An isoleucine on one of the target's helices offers a greasy knob to any binder that approaches, and charged side chains lie close by. The target is the large ribosomal subunit protein bL12c from flowering plants (Mesangiospermae), or possibly one domain of it. Our binder is a helical minibinder of 74 residues.

Target sequence: MSRINSARLTAADAPPVVEEKTEFDVVIDEVPSNARIATIKAVRALTNLALKEAKELIEGLPKKFKEGVSQEEAEEAKKQLEEAGAKVSIA

Starting binder: MSKAERARMLKRLARDMLRPEDMYQLKDLEDLIDQMVEENYEKLSEEEQIEVLKSLMRFAFPESFEEWRRRNGQ

This is the structural model for those sequences.
């Protein structure tokens, strides 16, 4: 009985099953005034939205930019948008 | 009017709207104007593209746009 913690580890005591989220949403939280043009360029490069659509997206912040994408895609989008000057969250 | 002439006209109009403190964004703005013309030249009239540009400038440079509007009686 003294080894229950070491010899009788169950699935509950195994390494925690980290719920691996496989789909992520990218949210643009804020675009400073001095970054609006650069952010529109980045949004259009990542999504191929028309200019009007990209502008409207940034006018409605905070807003989901991408939904249900891989972690790698979400992180790349966040990187490019932050390089343009936007504030971005992955959820 | 050709695509190139449309782009030059829109870039000239945009430059008229910019103040000196906004000039650091000129290259990115002109790149967007080129893209806008390429996408919309056959879909939108000259006047419709001017309105799209005004909407962009109002969004990106609201103080400069309003100053330009007052100066031009718009």
């Amino acid at each position: 009985m003294s080894r229950i913690n070491s010899a009788r580890l169950t699935a509950a005591d195994a390494p925690p099953v980290v719920e691996e989220k496989t789909e992520f949403d990218v949210v643009i939280d804020e675009v400073p005034s001095n970054a609006r043009i650069a952010t529109i360029k980045a949004v259009r490069a990542l999504t191929n939205l028309a200019l009007k659509e990209a502008k409207e997206l940034i006018e409605g912040l905070p807003k989901k930019f991408k939904e249900g994408v891989s972690q790698e895609e979400a992180e790349e989008a966040k990187k490019q948008l932050e390089e343009a000057g936007a504030k971005v969250s992955i959820a | 009017m050709s695509k190139a002439e449309r782009a030059r006209m829109l870039k000239r109009l945009a430059r008229d709207m910019l103040r000196p403190e906004d000039m650091y964004q000129l290259k990115d703005l002109e790149d967007l104007i080129d893209q806008m013309v390429e996408e919309n030249y056959e879909k939108l009239s000259e006047e419709e593209q001017i309105e799209v540009l005004k909407s962009l400038m109002r969004f990106a440079f609201p103080e400069s746009f309003e100053e330009w509007r007052r100066r031009n009686g718009q």

That isoleucine is the target's I37. With I40, L51 and I58 it makes a nonpolar patch, bordered by R36, K41, R44, K55 and E59, and the binder meets this site with its second and third helices. All structures and binding effects here are predicted by a model, and none is an experimental finding. Replacements are always in the binder, and each design is built on and compared with the best so far, the incumbent.

## Design 1: A7V and V52E

The binder's A7, in helix 1, has no steady target contact, and its V52, in helix 3, just grazes the target's L51. As a result of A7V and V52E, predicted affinity increases, and this design becomes the incumbent. Neither new residue touches the target steadily, so the contacts do not explain the gain.

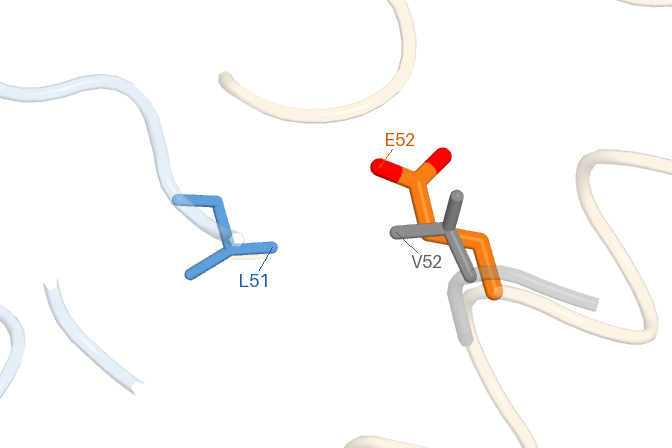
V52E near the target's L51, with the old side chain in gray, the new one in orange and the target in blue. Dashes in these pictures mark polar contacts in a single prediction; some don't hold up in repeat predictions, and the text doesn't count them.

## Design 2: Q25A, D31N, L32F and E39K

All four lie in helix 2. Q25 brushes the target's N34 and I37, D31 and E39 form salt bridges with its K41 and R44, and L32 rests against its I37, I40, K41 and L51. In this model, the replacements appear to leave the binder far worse at binding, and they are dropped. No reliable pose emerges. Losing acids that face basic residues and crowding the leucine's space are both plausible causes.

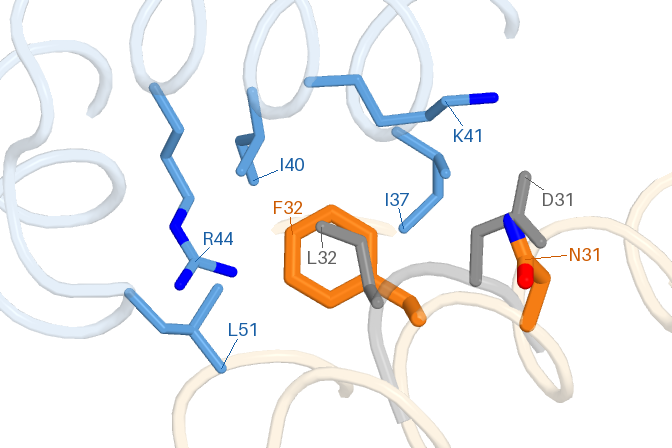
L32F and D31N with the target's I37, I40, K41, R44 and L51.

## Design 3: M9R and L29V

M9, in helix 1, makes no lasting target contact, while L29, in helix 2, only skims the target's I37 in the incumbent. With M9R and L29V on the binder, computed affinity rises, and both are carried forward. The binder's V29 and D28 now lie against the target's I37, and its R9 stays clear. The shorter side chain may let helix 2 settle closer, though the gain belongs to the pair.

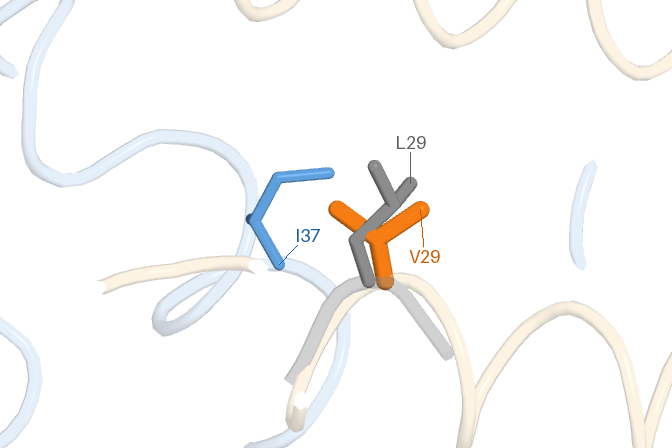
L29V beside the target's I37.

## Design 4: E39L and A60S

The binder's E39 pairs with the target's R44, and its A60, in helix 3, touches the target's I37. Given E39L and A60S, the binder is predicted to bind worse, so the incumbent stays. L39 trades the salt bridge for contact with the target's A50, and S60 still meets I37. Probably the new packing does not repay the lost charge pair, or a hydroxyl suits the nonpolar knob poorly.

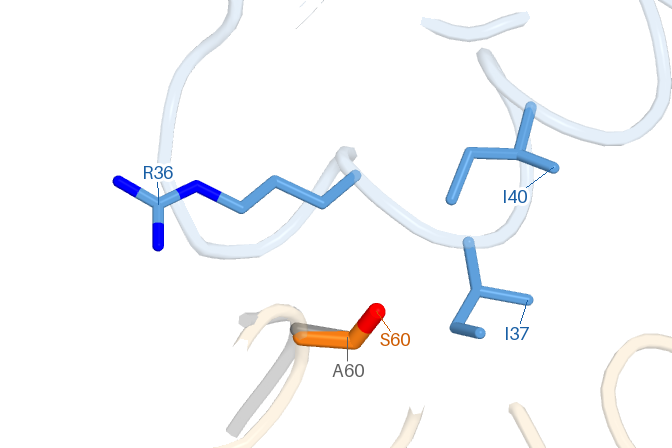
A60S with the target's R36, I37 and I40.

## Design 5: F59M and A60V

The binder's F59, in helix 3, spreads across the target's R36, I40, K55, I58 and E59, and makes a backbone hydrogen bond to R36. Its neighbor A60 touches the target's I37. Carrying F59M and A60V, the binder is expected to attach less firmly, and neither is kept. M59 retains the hydrogen bond but misses the target's I40 and I58, while V60 adds contact with R36. The binder's L32 also leaves the target's L51. Despite small gains elsewhere, thinner coverage of the nonpolar patch may be the cost.

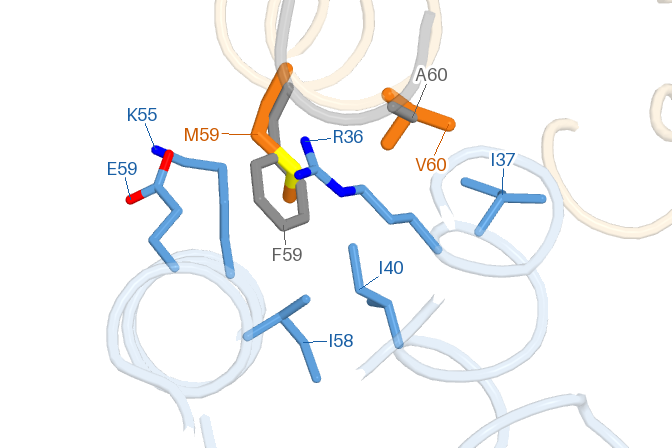
F59M and A60V with the target's R36, I37, I40, K55, I58 and E59.

## Design 6: D28I, L32V, M36K and L56N

D28 touches the target's I37 and forms a salt bridge with its K41. The binder's L32, M36 and L56 all meet the target's L51, and L32 and L56 also cover I37. Introduced together, these replacements are a large setback for predicted binding and are discarded.

The binder adopts a different pose. I28 moves onto the target's I40 and L51, and V32 onto its R36 and I37. The binder's K36 and N56 hydrogen-bond to the target's backbone around S33, with K36 close to the like-charged R36. New hydrogen bonds seem a poor exchange for the original nonpolar core.

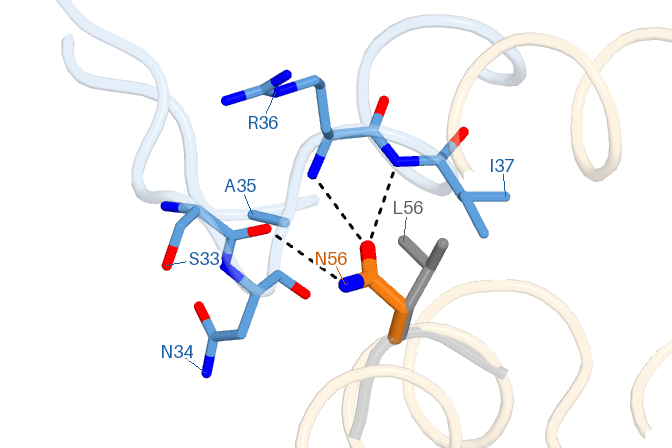
L56N with the target's S33, N34, R36 and I37, the old binder laid onto the new pose.

## Design 7: Q25N and D28E

Q25 lightly touches the target's N34 and I37, and D28 sits against its I37 and K41, pairing with the lysine. As a result of Q25N and D28E, modelled affinity falls sharply, and the incumbent stands. E28 keeps the aspartate's contacts and N25 still grazes the target's I37, but the binder's L32 loses the target's L51. The longer acid might nudge the helix, although the contacts hardly account for so large a loss.

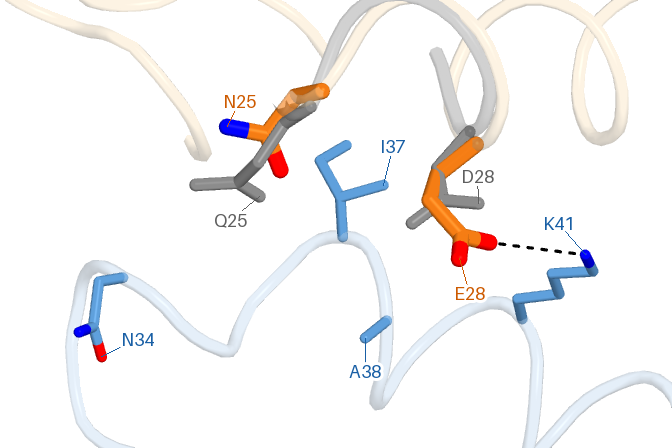
D28E and Q25N with the target's N34, I37 and K41.

## Design 8: Y41F and E42D

The binder's Y41 and E42, in helix 2, have no steady contact with the target. In this model, Y41F and E42D appear to leave binding about the same, and they are not adopted. The new residues also stay off the target. The binder's D31 gains packing against the target's K41, while its D28 loses I37. Conservative changes away from the interface plausibly have little to act on.

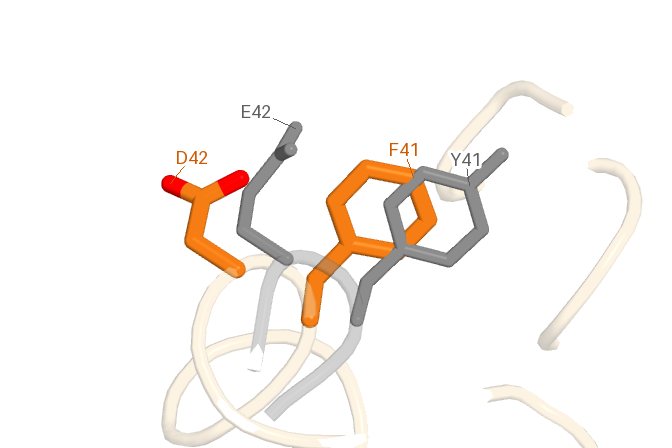
Y41F and E42D, with no target residue close enough to be drawn.

## Design 9: Q25Y, V29F, L32K and L56K

Q25 brushes the target's I37, and V29, L32 and L56 sit firmly against it, with both leucines also reaching the target's L51. With these four replacements, computed affinity drops far below the incumbent's, and none is retained. The model cannot place the binder with confidence. Lysines are probably costly to bury on a nonpolar patch with a basic rim, and the added rings may crowd the interface.

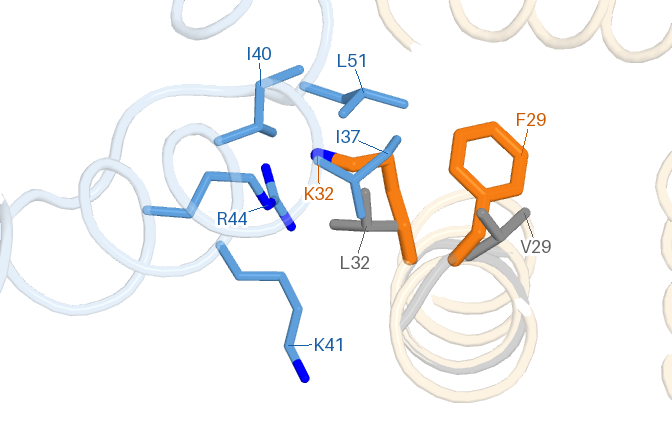
L32K and V29F, laid onto the earlier design's pose, with the target's I37, I40, K41, R44 and L51.

## Design 10: Q25T and F59Q

Q25 skims the target's N34 and I37, while F59 fills the space among its R36, I40, K55, I58 and E59. Given Q25T and F59Q, the binder is predicted to bind much worse, and the pair is set aside. T25 has no steady contact. Q59 adds hydrogen bonds to the target's E59 and the backbone of its K55, but no longer packs against R36, I40 or I58. The polar bonds apparently cannot stand in for the ring's packing.

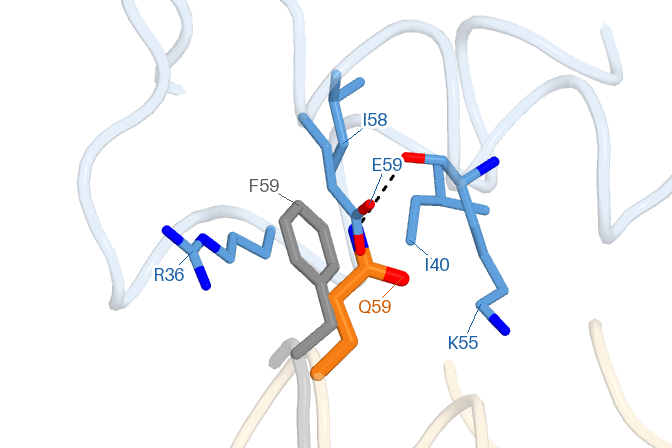
F59Q with the target's R36, I40, K55, I58 and E59.

## Design 11: Y24H, V29L, D34E and F59V

The binder's Y24 grazes the target's N34, its V29 meets I37, its D34 has no steady partner, and its F59 spans the target's I40 and I58. Carrying these replacements, the binder is expected to attach far less firmly, so the incumbent remains. H24 and E34 stay off the target, and L29 still meets its I37. V59 keeps the backbone hydrogen bond but packs only against the target's K55 and E59. Valine is probably too short, though the other changes may contribute.

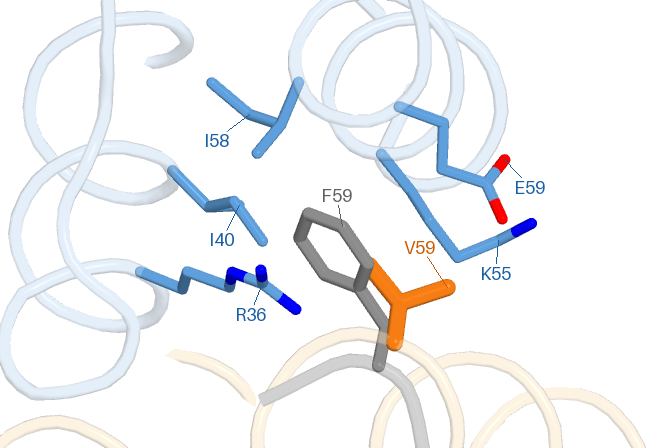
F59V with the target's R36, I40, K55, I58 and E59.

## Design 12: F59Y and F61Y

F59 lies between the target's R36 and I58, and F61, in the following loop, rests on the target's I37. Introduced into this binder, F59Y and F61Y are a setback for predicted binding and are not kept. Both rings preserve their contacts, and Y59 adds a hydrogen bond to the backbone of the target's I58, while the binder's D28 loses I37. Taking a hydroxyl out of water may cost more than that bond returns, but either tyrosine could be responsible.

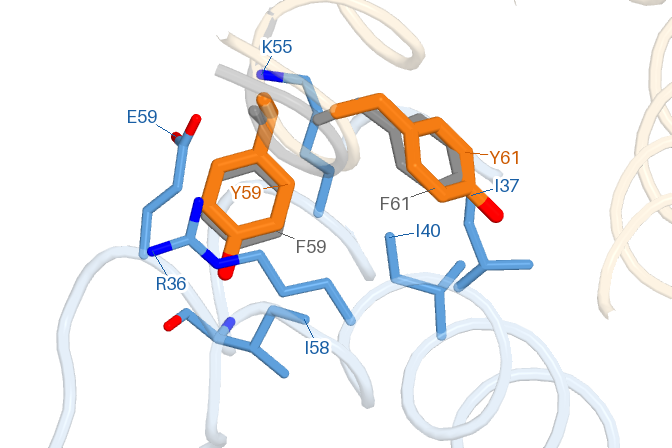
F59Y and F61Y with the target's R36, I37, I40, K55, I58 and E59.

## Design 13: L10I, D31E, D34E and Q49M

The binder's D31 forms a salt bridge with the target's K41, while its L10, D34 and Q49 have no steady target contact. As a result of these replacements, predicted affinity increases, and all four enter the new incumbent. E31 keeps the bridge, the other three remain off the target, and the binder's D28 loses the target's I37. Glutamate favors helices more than aspartate does, so helix 2 may be steadier, but the contacts offer no clear explanation.

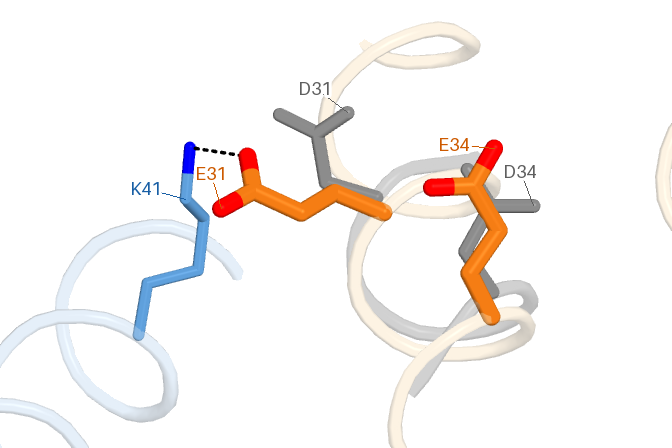
D31E and D34E with the target's K41.

## Design 14: D28E and F59W

D28 both touches and pairs with the target's K41, and F59 covers its R36, I40, K55, I58 and E59. In this model, D28E and F59W appear to leave the binder far worse at binding, and both are dropped. W59 retains every partner of the phenylalanine, while E28 keeps the salt bridge but loses its packing. The larger ring may fit poorly. However, D28E also appears in the large loss of design 7, so we cannot blame tryptophan alone.

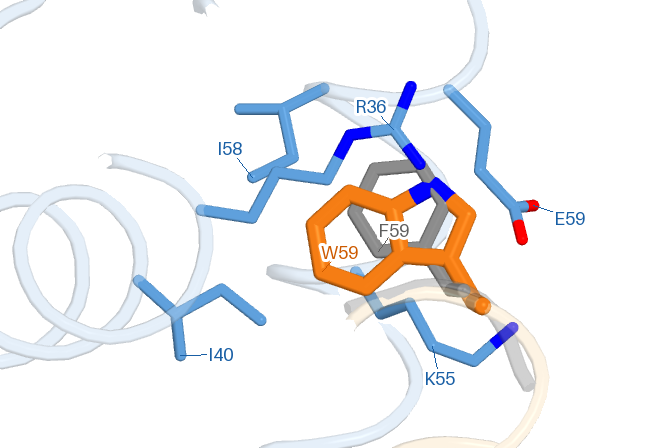
F59W with the target's R36, I40, K55, I58 and E59.

## Design 15: L56Q and F61I

L56, in helix 3, bridges the target's I37 and L51, and F61 touches the same I37. With L56Q and F61I on the binder, computed affinity decreases, and the incumbent is unchanged. I61 holds its contact. Q56 leaves the target's I37, lies against its L51 and K55, and hydrogen-bonds to the backbone of L51. As with asparagine and lysine here, a polar group is probably a poor substitute for leucine.

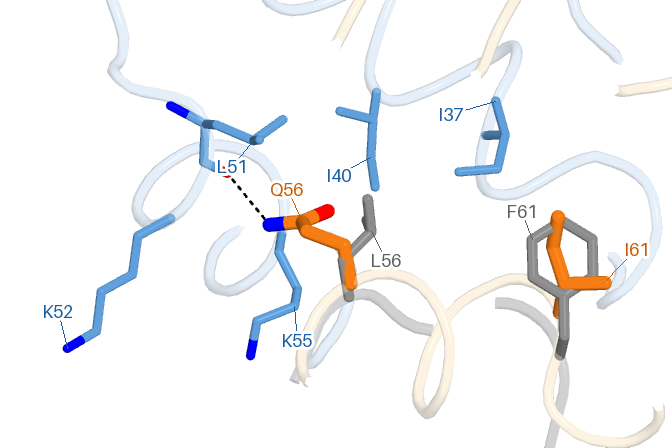
L56Q and F61I with the target's I37, I40, L51, K52 and K55.

## Design 16: D28L, L32P, E39Q and F61I

D28 and E39 pair with the target's K41 and R44, L32 sits centrally on its nonpolar patch, and F61 touches its I37. Given these replacements, the binder is predicted to bind far worse, and they are abandoned. No trustworthy pose is found. Proline probably disrupts helix 2, and removing both acids forfeits their salt bridges, but the effects cannot be separated.

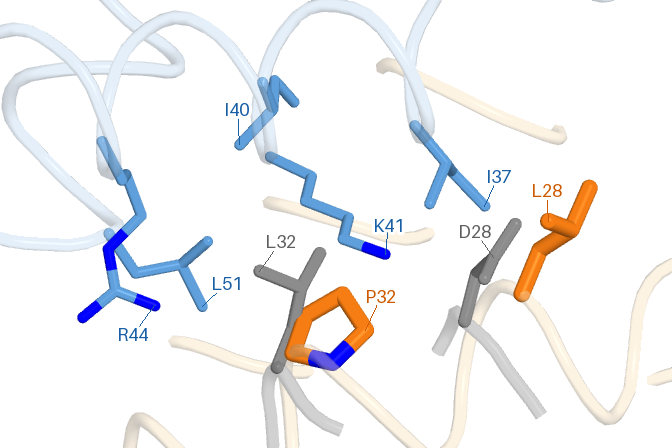
L32P and D28L with the target's I37, I40, K41, R44 and L51.

## Design 17: Q35E, S55D, F59V and A60L

The binder's Q35 and S55 hydrogen-bond to the target's R44 and K55, respectively. Its F59 covers the target's I40 and neighbors, and its A60 touches I37. Carrying these replacements, the binder is expected to attach less firmly, and the incumbent stays.

E35 and D55 turn the hydrogen bonds into salt bridges, although D55 comes near the target's like-charged E59. L60 reaches the target's R36 as well as I37. Both V59 and L32 lose the target's I40, and V29 loses I37. The added charge pairs apparently do not offset the disturbed packing.

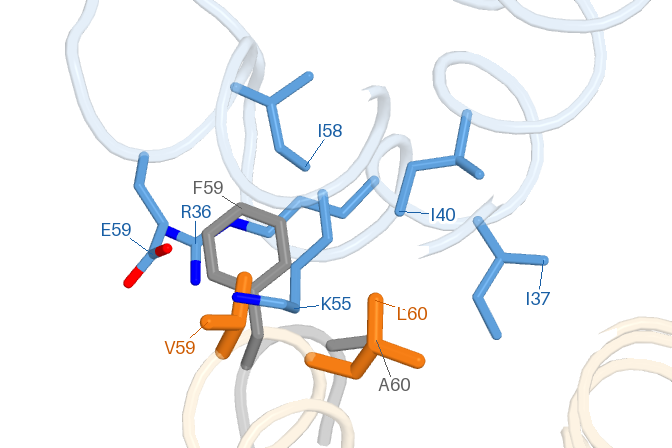
F59V and A60L with the target's R36, I37, I40, K55, I58 and E59.

## What the target asks of a binder

The best overall is design 13, which carries A7V, M9R, L10I, L29V, D31E, D34E, Q49M and V52E. It has a confidently modelled interface and is predicted to bind far better than the starting binder.

Final binder: MSKAERVRRIKRLARDMLRPEDMYQLKDVEELIEQMVEENYEKLSEEEMIEELKSLMRFAFPESFEEWRRRNGQ

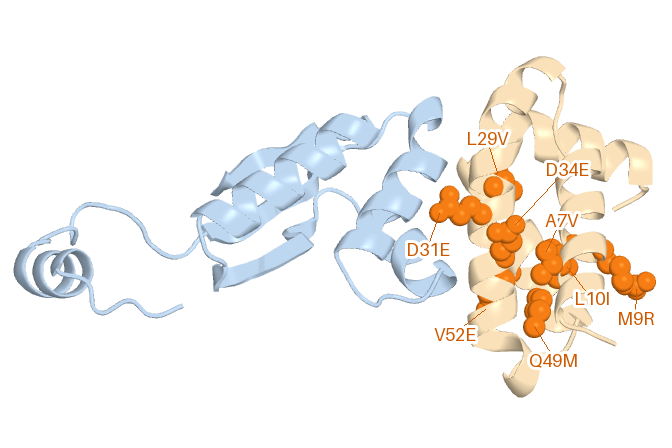
The whole final complex, with the target in pale blue, the binder in pale orange and the side chains that differ from the start as orange spheres.

The predictions favor a nonpolar core. Binder leucines at 32 and 56 span the target's I37 and L51, supported by the binder's V29, A60 and F61 on the isoleucine and its M36 on the leucine. At binder position 59 they favor phenylalanine, which reaches the target's I40 and I58. Every design with a smaller, larger or more polar residue there fares worse, though always alongside other replacements.

At the rim, the predictions favor acids facing bases: the binder's D28 and E31 toward the target's K41, and its E39 toward R44. The binder's Q35 and S55 add hydrogen bonds to the target's R44 and K55.

The models argue against polar or charged groups in the core, proline in helix 2, removing the rim's acids and lengthening the binder's D28. Extra hydrogen bonds or salt bridges do not rescue designs that give up core packing. The predicted gains come from designs that keep that core and combine changes away from the target with, at most, modest adjustments at its edge.